An antibody Fv against an archaeal DUF3795 domain-containing protein

The starting design was an antibody Fv that sat across several loops and a helical stretch of an archaeal DUF3795 domain-containing protein. Its heavy chain (HC) made most of the contacts, while its light chain (LC) reached one edge through CDR-L3. All structures and binding effects described here were computed, and none was measured in a laboratory.

Target sequence: MSNLFSPCGINCAACPWYKGEMEPQCAGCYAVEGKPFWGTCEAFSCAAEHGVEHCGLCSDFPCREFMTRYDPREGPENALMRAGLLAYRAKYGDEEALELLEKAESYEKPE

Starting design: VH: QVQLVQSGAEVKKPGASVKVSCKASGYTFTNYFIHWVRQAPGQGLEWMGYIIPQNGNAKYNEKFRGKATMTSDTSASTAYMELSSLRSDDTAVYYCARTMFYSLIFYYWGQGTTVTVSS VL: DIVMTQSPSTLSASVGDRVTITCKASQDVSKKLAWYQQKPGKAPKLLISDATKLASGVPSRFSGSGSGTEFTLTISSLQPDDFATYFCQQNKKGPLTFGQGTKLEIK

The two are predicted to dock like this:
Amino acid sequence: MSNLFSPCGINCAACPWYKGEMEPQCAGCYAVEGKPFWGTCEAFSCAAEHGVEHCGLCSDFPCREFMTRYDPREGPENALMRAGLLAYRAKYGDEEALELLEKAESYEKPE
Amino acid sequence: QVQLVQSGAEVKKPGASVKVSCKASGYTFTNYFIHWVRQAPGQGLEWMGYIIPQNGNAKYNEKFRGKATMTSDTSASTAYMELSSLRSDDTAVYYCARTMFYSLIFYYWGQGTTVTVSS
Amino acid sequence: DIVMTQSPSTLSASVGDRVTITCKASQDVSKKLAWYQQKPGKAPKLLISDATKLASGVPSRFSGSGSGTEFTLTISSLQPDDFATYFCQQNKKGPLTFGQGTKLEIK
């Protein structure tokens, strides 16, 4: 189980708590079985109840609950990006999804 | 719609303590972190730490460990910060601010609470 | 701790001017940098997140640039409402730290 992804598509590799840049350090959703330092994660519980490792493998994906889970000040872009990541992960697996994330993190647009 | 409303200004003597409140509305209180930031007169902003309302744990900037105590009351959707053993250099405006559990961007701030410590 | 240093500390300008405020980090913060505007007696207001992303409701005359250790906030044509103090803040690593501020005054 990759600790670099959450069931809801949050990128742990970019998270300051996962990286140890903020306290407390987060071990990742799978390592703590959906009980991270901040409480109980509903997205993890839902994925587990549906017998899937992440939301992208759920037959209901992308569900309305997933697509509306974002901060209104950031807008729906977060949900769209997470949905795209999980769809890619579902089809091509963790390694390919991770490679795409790492490319996005370091991407410098050509002049 | 999202609001963080703080308690009123306080005037205290050295050695006293003060408890500032930050009442949240317009969102599910336990889904977000509440941070505290201070601003001394004529100075910049200093991050003090944050409280995790869902479980009551707080994490402090080491500079403020032992000075500040952060708590919350989920039934009242309110975060608190208590300052102990007040000194004149604790005079500042104290802000609360909200973040997501994966983000450190302060979109929403309380209006601030002025704490004045004078002999 | 990551030290954030702004320049200039005070800037005098006229309505219509283009101004640039810089922020230097003592360590690489990638794009984890925010800009805030603060008026007297008010809480800070987010202008820019992730170095370049304009916050909702913020006028397009504000822009941010930079990555790593050097960042700029640019106001392309100053308006009366823009005279305020501006803070940068790194949010890459705890403790979270702010620049000392840049006071933008009317000339």
């Amino acid at each position: 189980m990759s600790n670099l992804f959450s069931p809801c598509g949050i990128n742990c590799a970019a998270c300051p708590w996962y990286k140890g840049e903020m306290e407390p350090q987060c071990a990742g959703c799978y390592a703590v079985e959906g009980k991270p330092f901040w409480g109980t994660c509903e997205a993890f519980s839902c994925a587990a109840e549906h017998g899937v490792e992440h939301c992208g493998l759920c037959s209901d994906f992308p569900c309305r609950e997933f697509m509306t889970r974002y901060d209104p000040r950031e807008g729906p872009e977060n949900a769209l990006m997470r949905a795209g990541l999980l769809a890619y992960r579902a089809k091509y697996g963790d390694e390919e999804a991770l490679e795409l994330l790492e490319k996005a993190e370091s991407y410098e647009k050509p002049e | 719609q999202v609001q963080l409303v703080q308690s009123g200004a306080e005037v205290k003597k050295p050695g006293a303590s003060v408890k500032v409140s930050c009442k949240a509305s317009g969102y599910t209180f336990t889904n977000y972190f509440i941070h505290w930031v201070r601003q001394a007169p004529g100075q910049g902003l200093e991050w003090m730490g944050y409280i995790i309302p869902q479980n009551g744990n707080a994490k402090y900037n080491e500079k403020f460990r032992g000075k500040a105590t952060m708590t919350s009351d989920t039934s009242a959707s309110t975060a608190y910060m208590e300052l102990s053993s007040l000194r004149s250099d604790d005079t500042a405006v104290y802000y609360c601010a909200r973040t997501m559990f994966y983000s450190l961007i302060f979109y929403y701030w309380g209006q601030g609470t002025t704490v004045t410590v004078s002999s | 701790d990551i030290v954030m240093t702004q320049s200039p500390s005070t800037l005098s300008a006229s309505v219509g001017d283009r101004v640039t405020i810089t922020c230097k980090a003592s360590q690489d913060v990638s794009k984890k940098l925010a800009w805030y505007q603060q008026k007297p007696g008010k809480a800070p207001k987010l202008l820019i997140s992730d170095a370049t992303k304009l916050a909702s409701g913020v006028p397009s005359r504000f822009s941010g640039s930079g990555s790593g250790t050097e960042f700029t906030l640019t106001i392309s044509s100053l308006q009366p409402d823009d005279f305020a103090t501006y803070f940068c803040q790194q949010n890459k690593k705890g403790p979270l730290t702010f620049g000392q501020g840049t006071k933008l005054e009317i000339k």

Numbering is sequential along each chain, and residues without an HC or LC label belong to the target. At the centre of the site, HC Phe33, HC Tyr50, HC Ile52 and HC Leu104 covered a hydrophobic patch formed by target Trp17, Met22, Phe37 and Trp38. On one flank, CDR-H3 met the charged target residues Asp71, Arg73 and Glu74. On the other, CDR-L3 held Glu21. Each variant was compared with the parent sequence, meaning the best design up to that point.

The first variant combined HC Ile52Val with HC Met100Gln and ranked about level with the parent sequence, which was retained. The shorter valine in CDR-H2 still lay against target Trp38 but no longer reached Phe37. In CDR-H3, the methionine had only grazed the target, and glutamine did much the same, so there was probably little to lose.

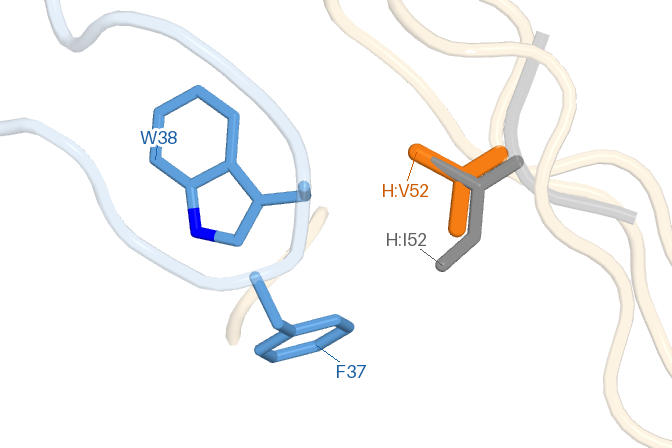
HC Ile52Val beside target Phe37 and Trp38, with the old side chain in gray, the new one in orange and target residues in blue. Each close-up shows one of several predicted models, with close polar atoms joined by dashes; the description keeps to bonds found in a majority of the models.

HC Leu104Phe with LC Gly94Glu came out behind in the prediction. The phenylalanine in CDR-H3 kept the leucine's contacts with target Trp17 and Met22 but missed Pro16. The glutamate touched Met22, without the backbone hydrogen bond that glycine had made to Glu21. HC Tyr50 also lost its hydrogen bond to Trp17, suggesting that the added bulk disturbed a close fit.

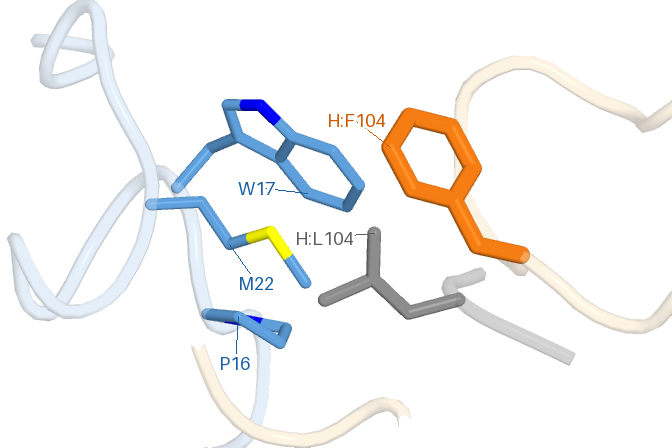
HC Leu104Phe with target Pro16, Trp17 and Met22.

HC Asn31Gly, HC Thr99Ser and HC Tyr102Trp together brought a large predicted loss. The first two positions had no steady target contact before or after. The CDR-H3 tyrosine had rested against Ile10, which the larger tryptophan only brushed, and both HC Trp47 and HC Tyr50 came away from Met22. Either the bigger ring or altered loop shapes could have been responsible.

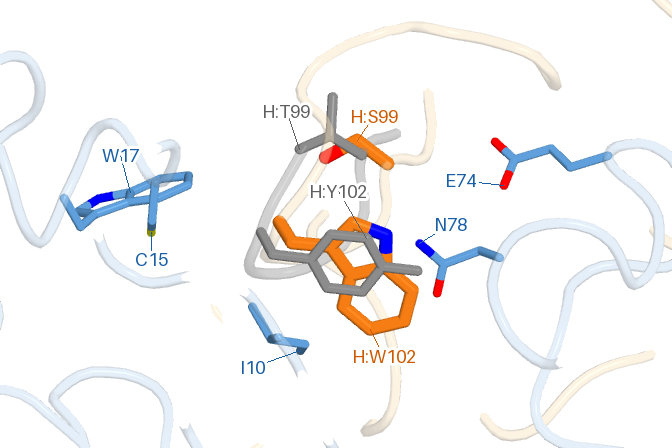
HC Tyr102Trp and HC Thr99Ser with target Ile10, Cys15, Trp17 and Glu74.

A variant carrying HC Tyr32Val and HC Tyr50Gln ranked worse. In CDR-H2, glutamine preserved the tyrosine's hydrogen bond to the backbone of target Glu23, but gave up the bond to Trp17 and the ring's contact with Trp17 and Met22. It appeared to do only part of the tyrosine's job. In CDR-H1, valine removed a faint contact with Asp71.

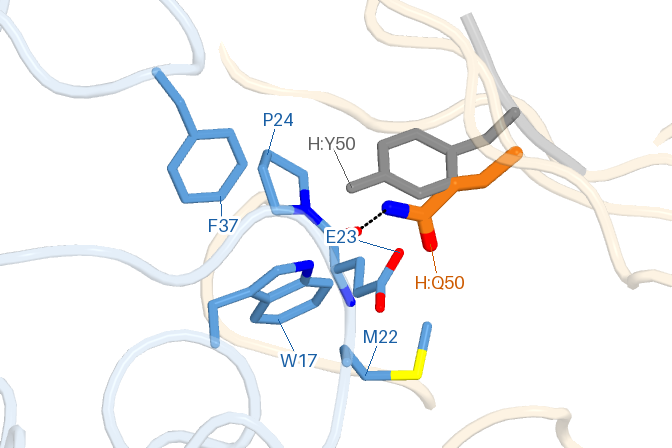
HC Tyr50Gln among target Trp17, Met22 and Glu23.

The combination of HC Tyr102Ser, LC Lys92Tyr and LC Gly94Asn scored far below the parent sequence. The original residues had supplied contact with target Ile10, along with a salt bridge and a backbone hydrogen bond to Glu21. The variant could not be placed reliably on the target, so there were no new contacts to interpret.

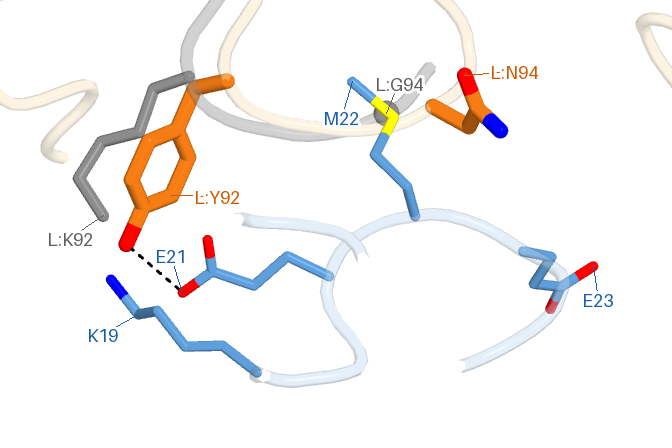
LC Lys92Tyr and LC Gly94Asn with target Lys19, Glu21, Met22 and Glu23.

LC Lys92Asn, made alone, left the prediction essentially unchanged and was not carried forward. This CDR-L3 lysine had formed a salt bridge with target Glu21 while sitting near the like charge of Lys19. The neutral asparagine only skimmed both, so the lost attraction and the relieved repulsion may have roughly cancelled.

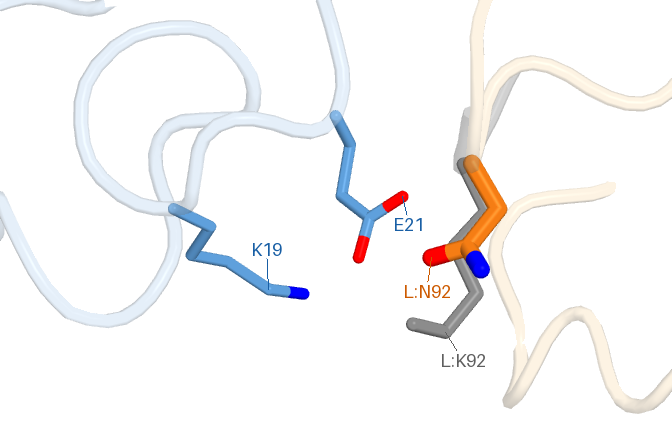
LC Lys92Asn beside target Lys19 and Glu21.

HC Tyr108Asp came out ahead in the prediction. The tyrosine, at the end of CDR-H3, had leaned against target Arg73, and aspartate turned that contact into a salt bridge. HC Arg98 now lay close to Arg73 as well, so a negative charge plausibly suited this positive neighbourhood. HC Tyr32 gained a hydrogen bond to Asp71, although HC Tyr107 lost its backbone bond to Arg73. This variant became the parent sequence.

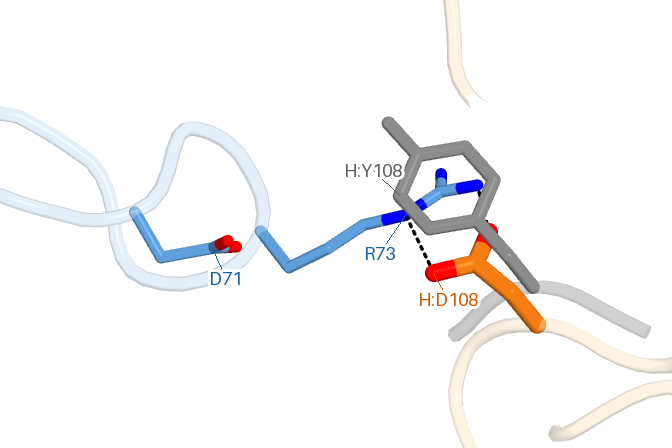
HC Tyr108Asp with target Asp71 and Arg73.

Pairing HC Tyr50Asn with LC Gly94Asn gave a variant that ranked far worse. The tyrosine had engaged target Trp17, Met22 and Glu23, and the short asparagine held none of them steadily. The LC asparagine touched Met22 but lacked glycine's backbone bond to Glu21. Both mutations thus removed hydrogen bonds to the same target loop, which may explain the size of the loss.

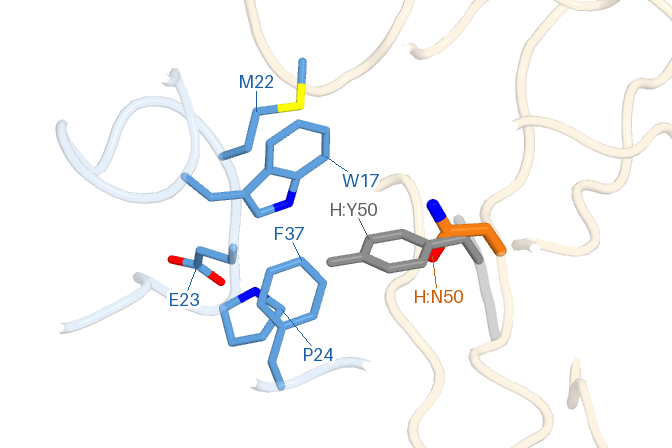
HC Tyr50Asn with target Trp17, Met22 and Glu23.

The single mutation HC Phe33Ser produced a predicted loss. From CDR-H1, the phenylalanine had nestled among target Trp17, Phe37 and Trp38, whereas serine made no lasting contact. HC Tyr50 also lost its ring contact with Trp17. A small polar side chain seemed a poor partner for this aromatic cluster.

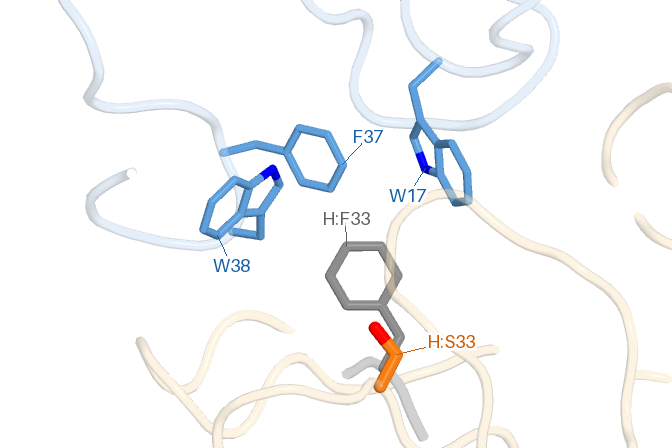
HC Phe33Ser facing target Trp17, Phe37 and Trp38.

HC Ile52Val, HC Met100Tyr and HC Phe101Tyr together scored above the parent sequence. Valine kept the isoleucine's contacts with target Phe37 and Trp38. In CDR-H3, the methionine had by now settled against Asp71 and Glu74, while HC Tyr100 lay along Tyr70 and Asp71 and hydrogen-bonded to the Tyr70 backbone. HC Tyr101 stayed on Trp38 and exchanged contact with Ile10 for contact and a hydrogen bond with Arg69. Rings with polar tips may have suited this partly polar surface, though the individual contributions were not separated. All three mutations were carried forward.

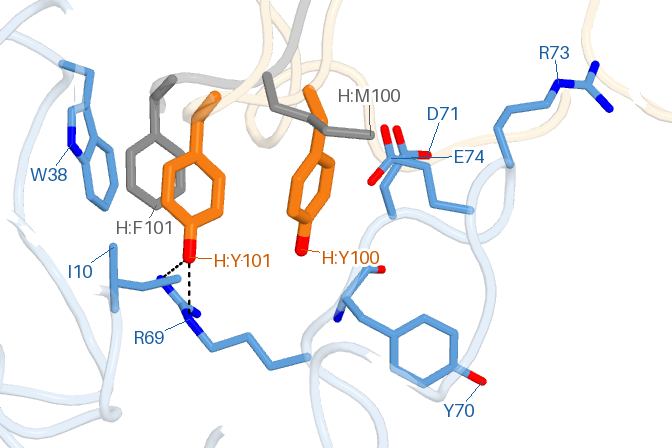
HC Met100Tyr and HC Phe101Tyr with target Trp38, Arg69, Tyr70 and Asp71.

With HC Tyr102Ser, HC Tyr107Arg and LC Leu96Ile, the design fell behind in the prediction. The CDR-H3 arginine replaced a hydrogen bond to target Glu74 with a salt bridge. However, serine gave up the tyrosine's contact with Ile10 and its bond to the Asp71 backbone, and the CDR-L3 isoleucine hardly reached Met22, where leucine had rested. These losses may have outweighed the new charge pair.

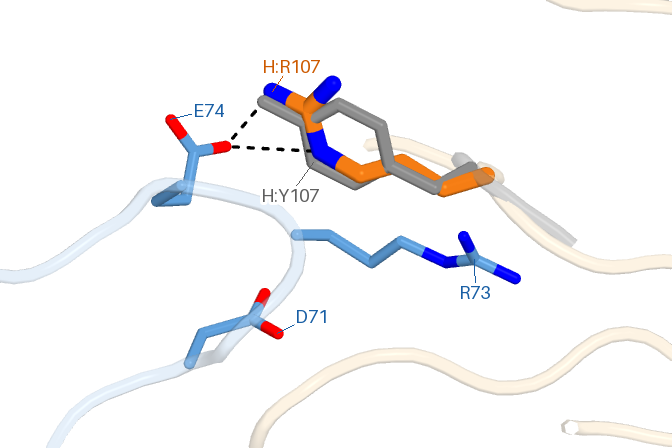
HC Tyr107Arg beside target Asp71, Arg73 and Glu74.

HC Lys59Asp with HC Tyr107Leu ranked worse. The CDR-H2 lysine had stretched along target Glu23 and Pro24, whereas aspartate lost Pro24 and set a negative charge beside Glu23, a likely source of repulsion. Leucine remained against Glu74 but had no hydroxyl to hydrogen-bond with it. Either change could have contributed.

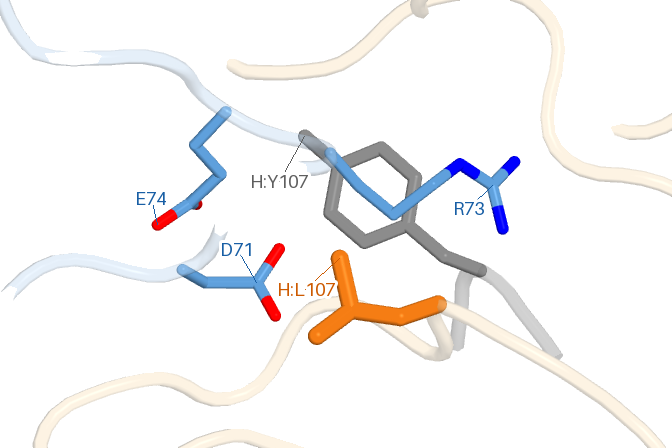
HC Tyr107Leu with target Asp71, Arg73 and Glu74.

HC Tyr102Thr and HC Tyr107Glu, made together, came out far behind in the prediction. Threonine touched target Trp17 in place of Ile10 and lost the bond to the Asp71 backbone. Glutamate stayed against Arg73 but let go of Glu74, perhaps because the two acids repelled each other. Nearby, HC Tyr101 lost its hold on Arg69.

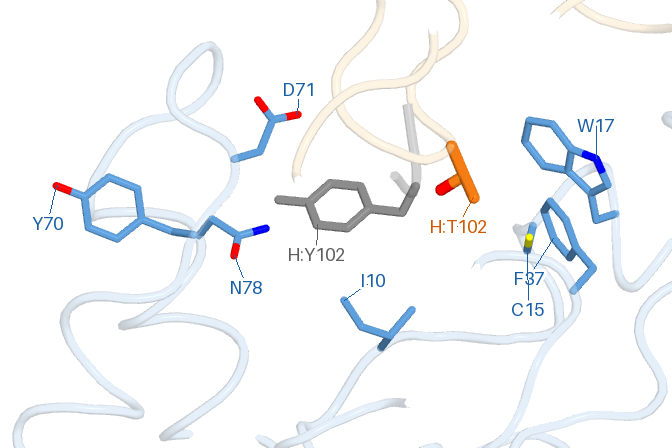
HC Tyr102Thr among target Ile10, Cys15, Trp17 and Asp71.

In CDR-L3, LC Lys92His with LC Lys93Asn scored below the parent sequence. Histidine gave up the salt bridge to target Glu21, while asparagine maintained the second lysine's contact with that residue. Several CDR-H2 contacts also slipped, including that of HC Tyr50 with Met22. Since LC Lys92Asn had removed the same salt bridge at no evident cost, its loss alone did not explain this result.

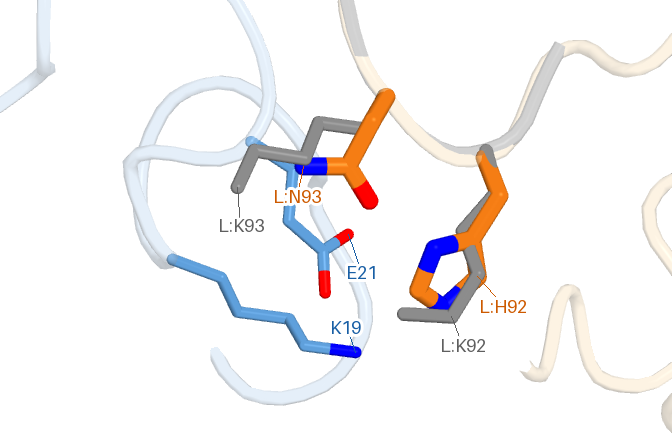
LC Lys92His and LC Lys93Asn beside target Lys19 and Glu21.

On its own, HC Tyr100Ser led to a predicted loss. Serine only brushed target Trp17, leaving behind the tyrosine's contacts with Tyr70 and Asp71 and its hydrogen bond to the Tyr70 backbone. HC Tyr101 also parted from Arg69, which suggested that the missing ring had helped to position its neighbour.

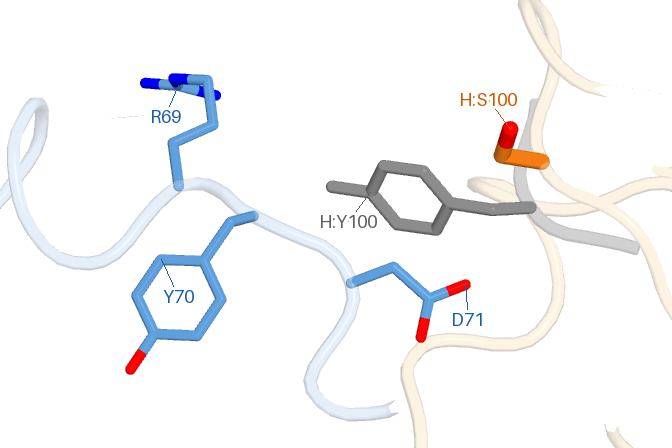
HC Tyr100Ser with target Arg69, Tyr70 and Asp71.

At the same position, HC Tyr100Leu ranked far worse than the parent sequence. Leucine lay against target Asp71 and Glu74, much as methionine had, but did not engage Tyr70, and HC Tyr101 again lost Arg69. Hydrophobic bulk alone apparently could not replace the tyrosine. The contacts did not show clearly why leucine fared worse than serine.

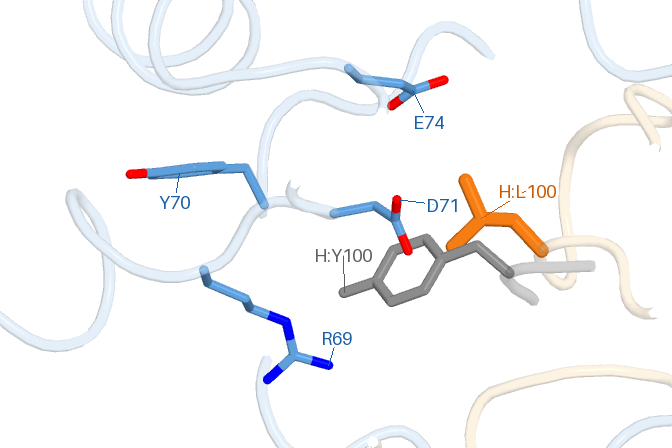
HC Tyr100Leu with target Arg69, Tyr70, Asp71 and Glu74.

HC Val52Ile with HC Tyr102Pro delivered a predicted gain, and both mutations were kept. The restored isoleucine touched target Phe37 and Trp38, just as valine had. Proline gave up the bond to the Asp71 backbone but retained Ile10 and added Trp17. Around it, HC Tyr101 left Arg69 and met Cys15, HC Tyr50 regained its ring contact with Trp17, and HC Tyr32 bonded to Asp71 again. Proline's compact, rigid ring may have settled CDR-H3 against the hydrophobic patch, although it was never tested without the accompanying isoleucine mutation.

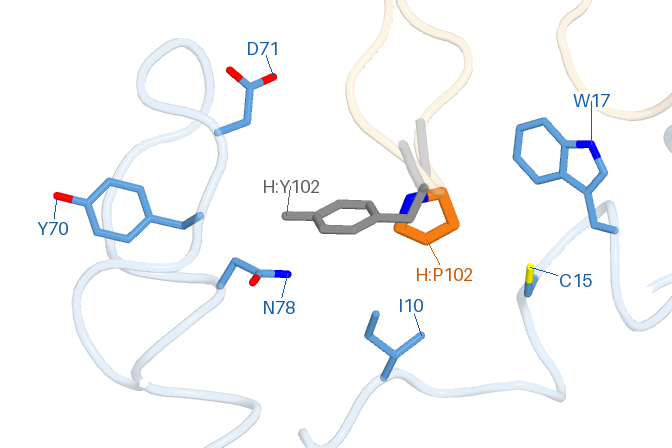
HC Tyr102Pro among target Ile10, Cys15, Trp17 and Asp71.

That variant was the best overall. It ranked far better than the starting design, and its interface was predicted with confidence. It differed from the start by HC Met100Tyr, HC Phe101Tyr, HC Tyr102Pro and HC Tyr108Asp, all in CDR-H3.

Final design: VH: QVQLVQSGAEVKKPGASVKVSCKASGYTFTNYFIHWVRQAPGQGLEWMGYIIPQNGNAKYNEKFRGKATMTSDTSASTAYMELSSLRSDDTAVYYCARTYYPSLIFYDWGQGTTVTVSS VL: DIVMTQSPSTLSASVGDRVTITCKASQDVSKKLAWYQQKPGKAPKLLISDATKLASGVPSRFSGSGSGTEFTLTISSLQPDDFATYFCQQNKKGPLTFGQGTKLEIK

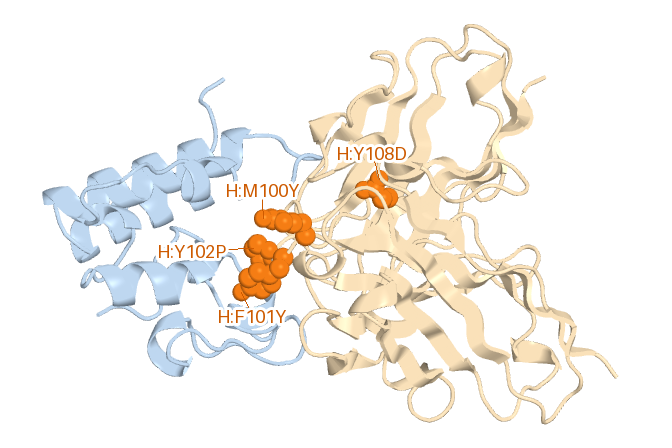
The whole final complex, with the target in pale blue, the binder in pale orange and the side chains that differ from the start as orange spheres.

Taken together, the predictions favored a binder that covered target Trp17, Met22, Phe37 and Trp38 with aromatic and aliphatic side chains. HC Phe33 had the most direct support, while the case for HC Tyr50 and HC Leu104 came from combined mutations. The best design extended this cover with HC Tyr101 and a compact HC Pro102, and either isoleucine or valine appeared acceptable at HC position 52. Along the charged target loop, the predictions favored tyrosine at HC position 100 against Tyr70 and Asp71, and aspartate at HC position 108 opposite Arg73, each supported by single mutations.

The predictions argued against serine at HC position 33 and against serine or leucine at HC position 100. Less certainly, because other mutations came along, they disfavored shortening HC Tyr50, replacing HC Tyr107 beside Glu74, placing an acid next to target Glu23, and putting tryptophan, serine or threonine at HC position 102. On the light-chain edge, they allowed a neutral asparagine in place of LC Lys92 but favored keeping LC Gly94, whose backbone held that of target Glu21.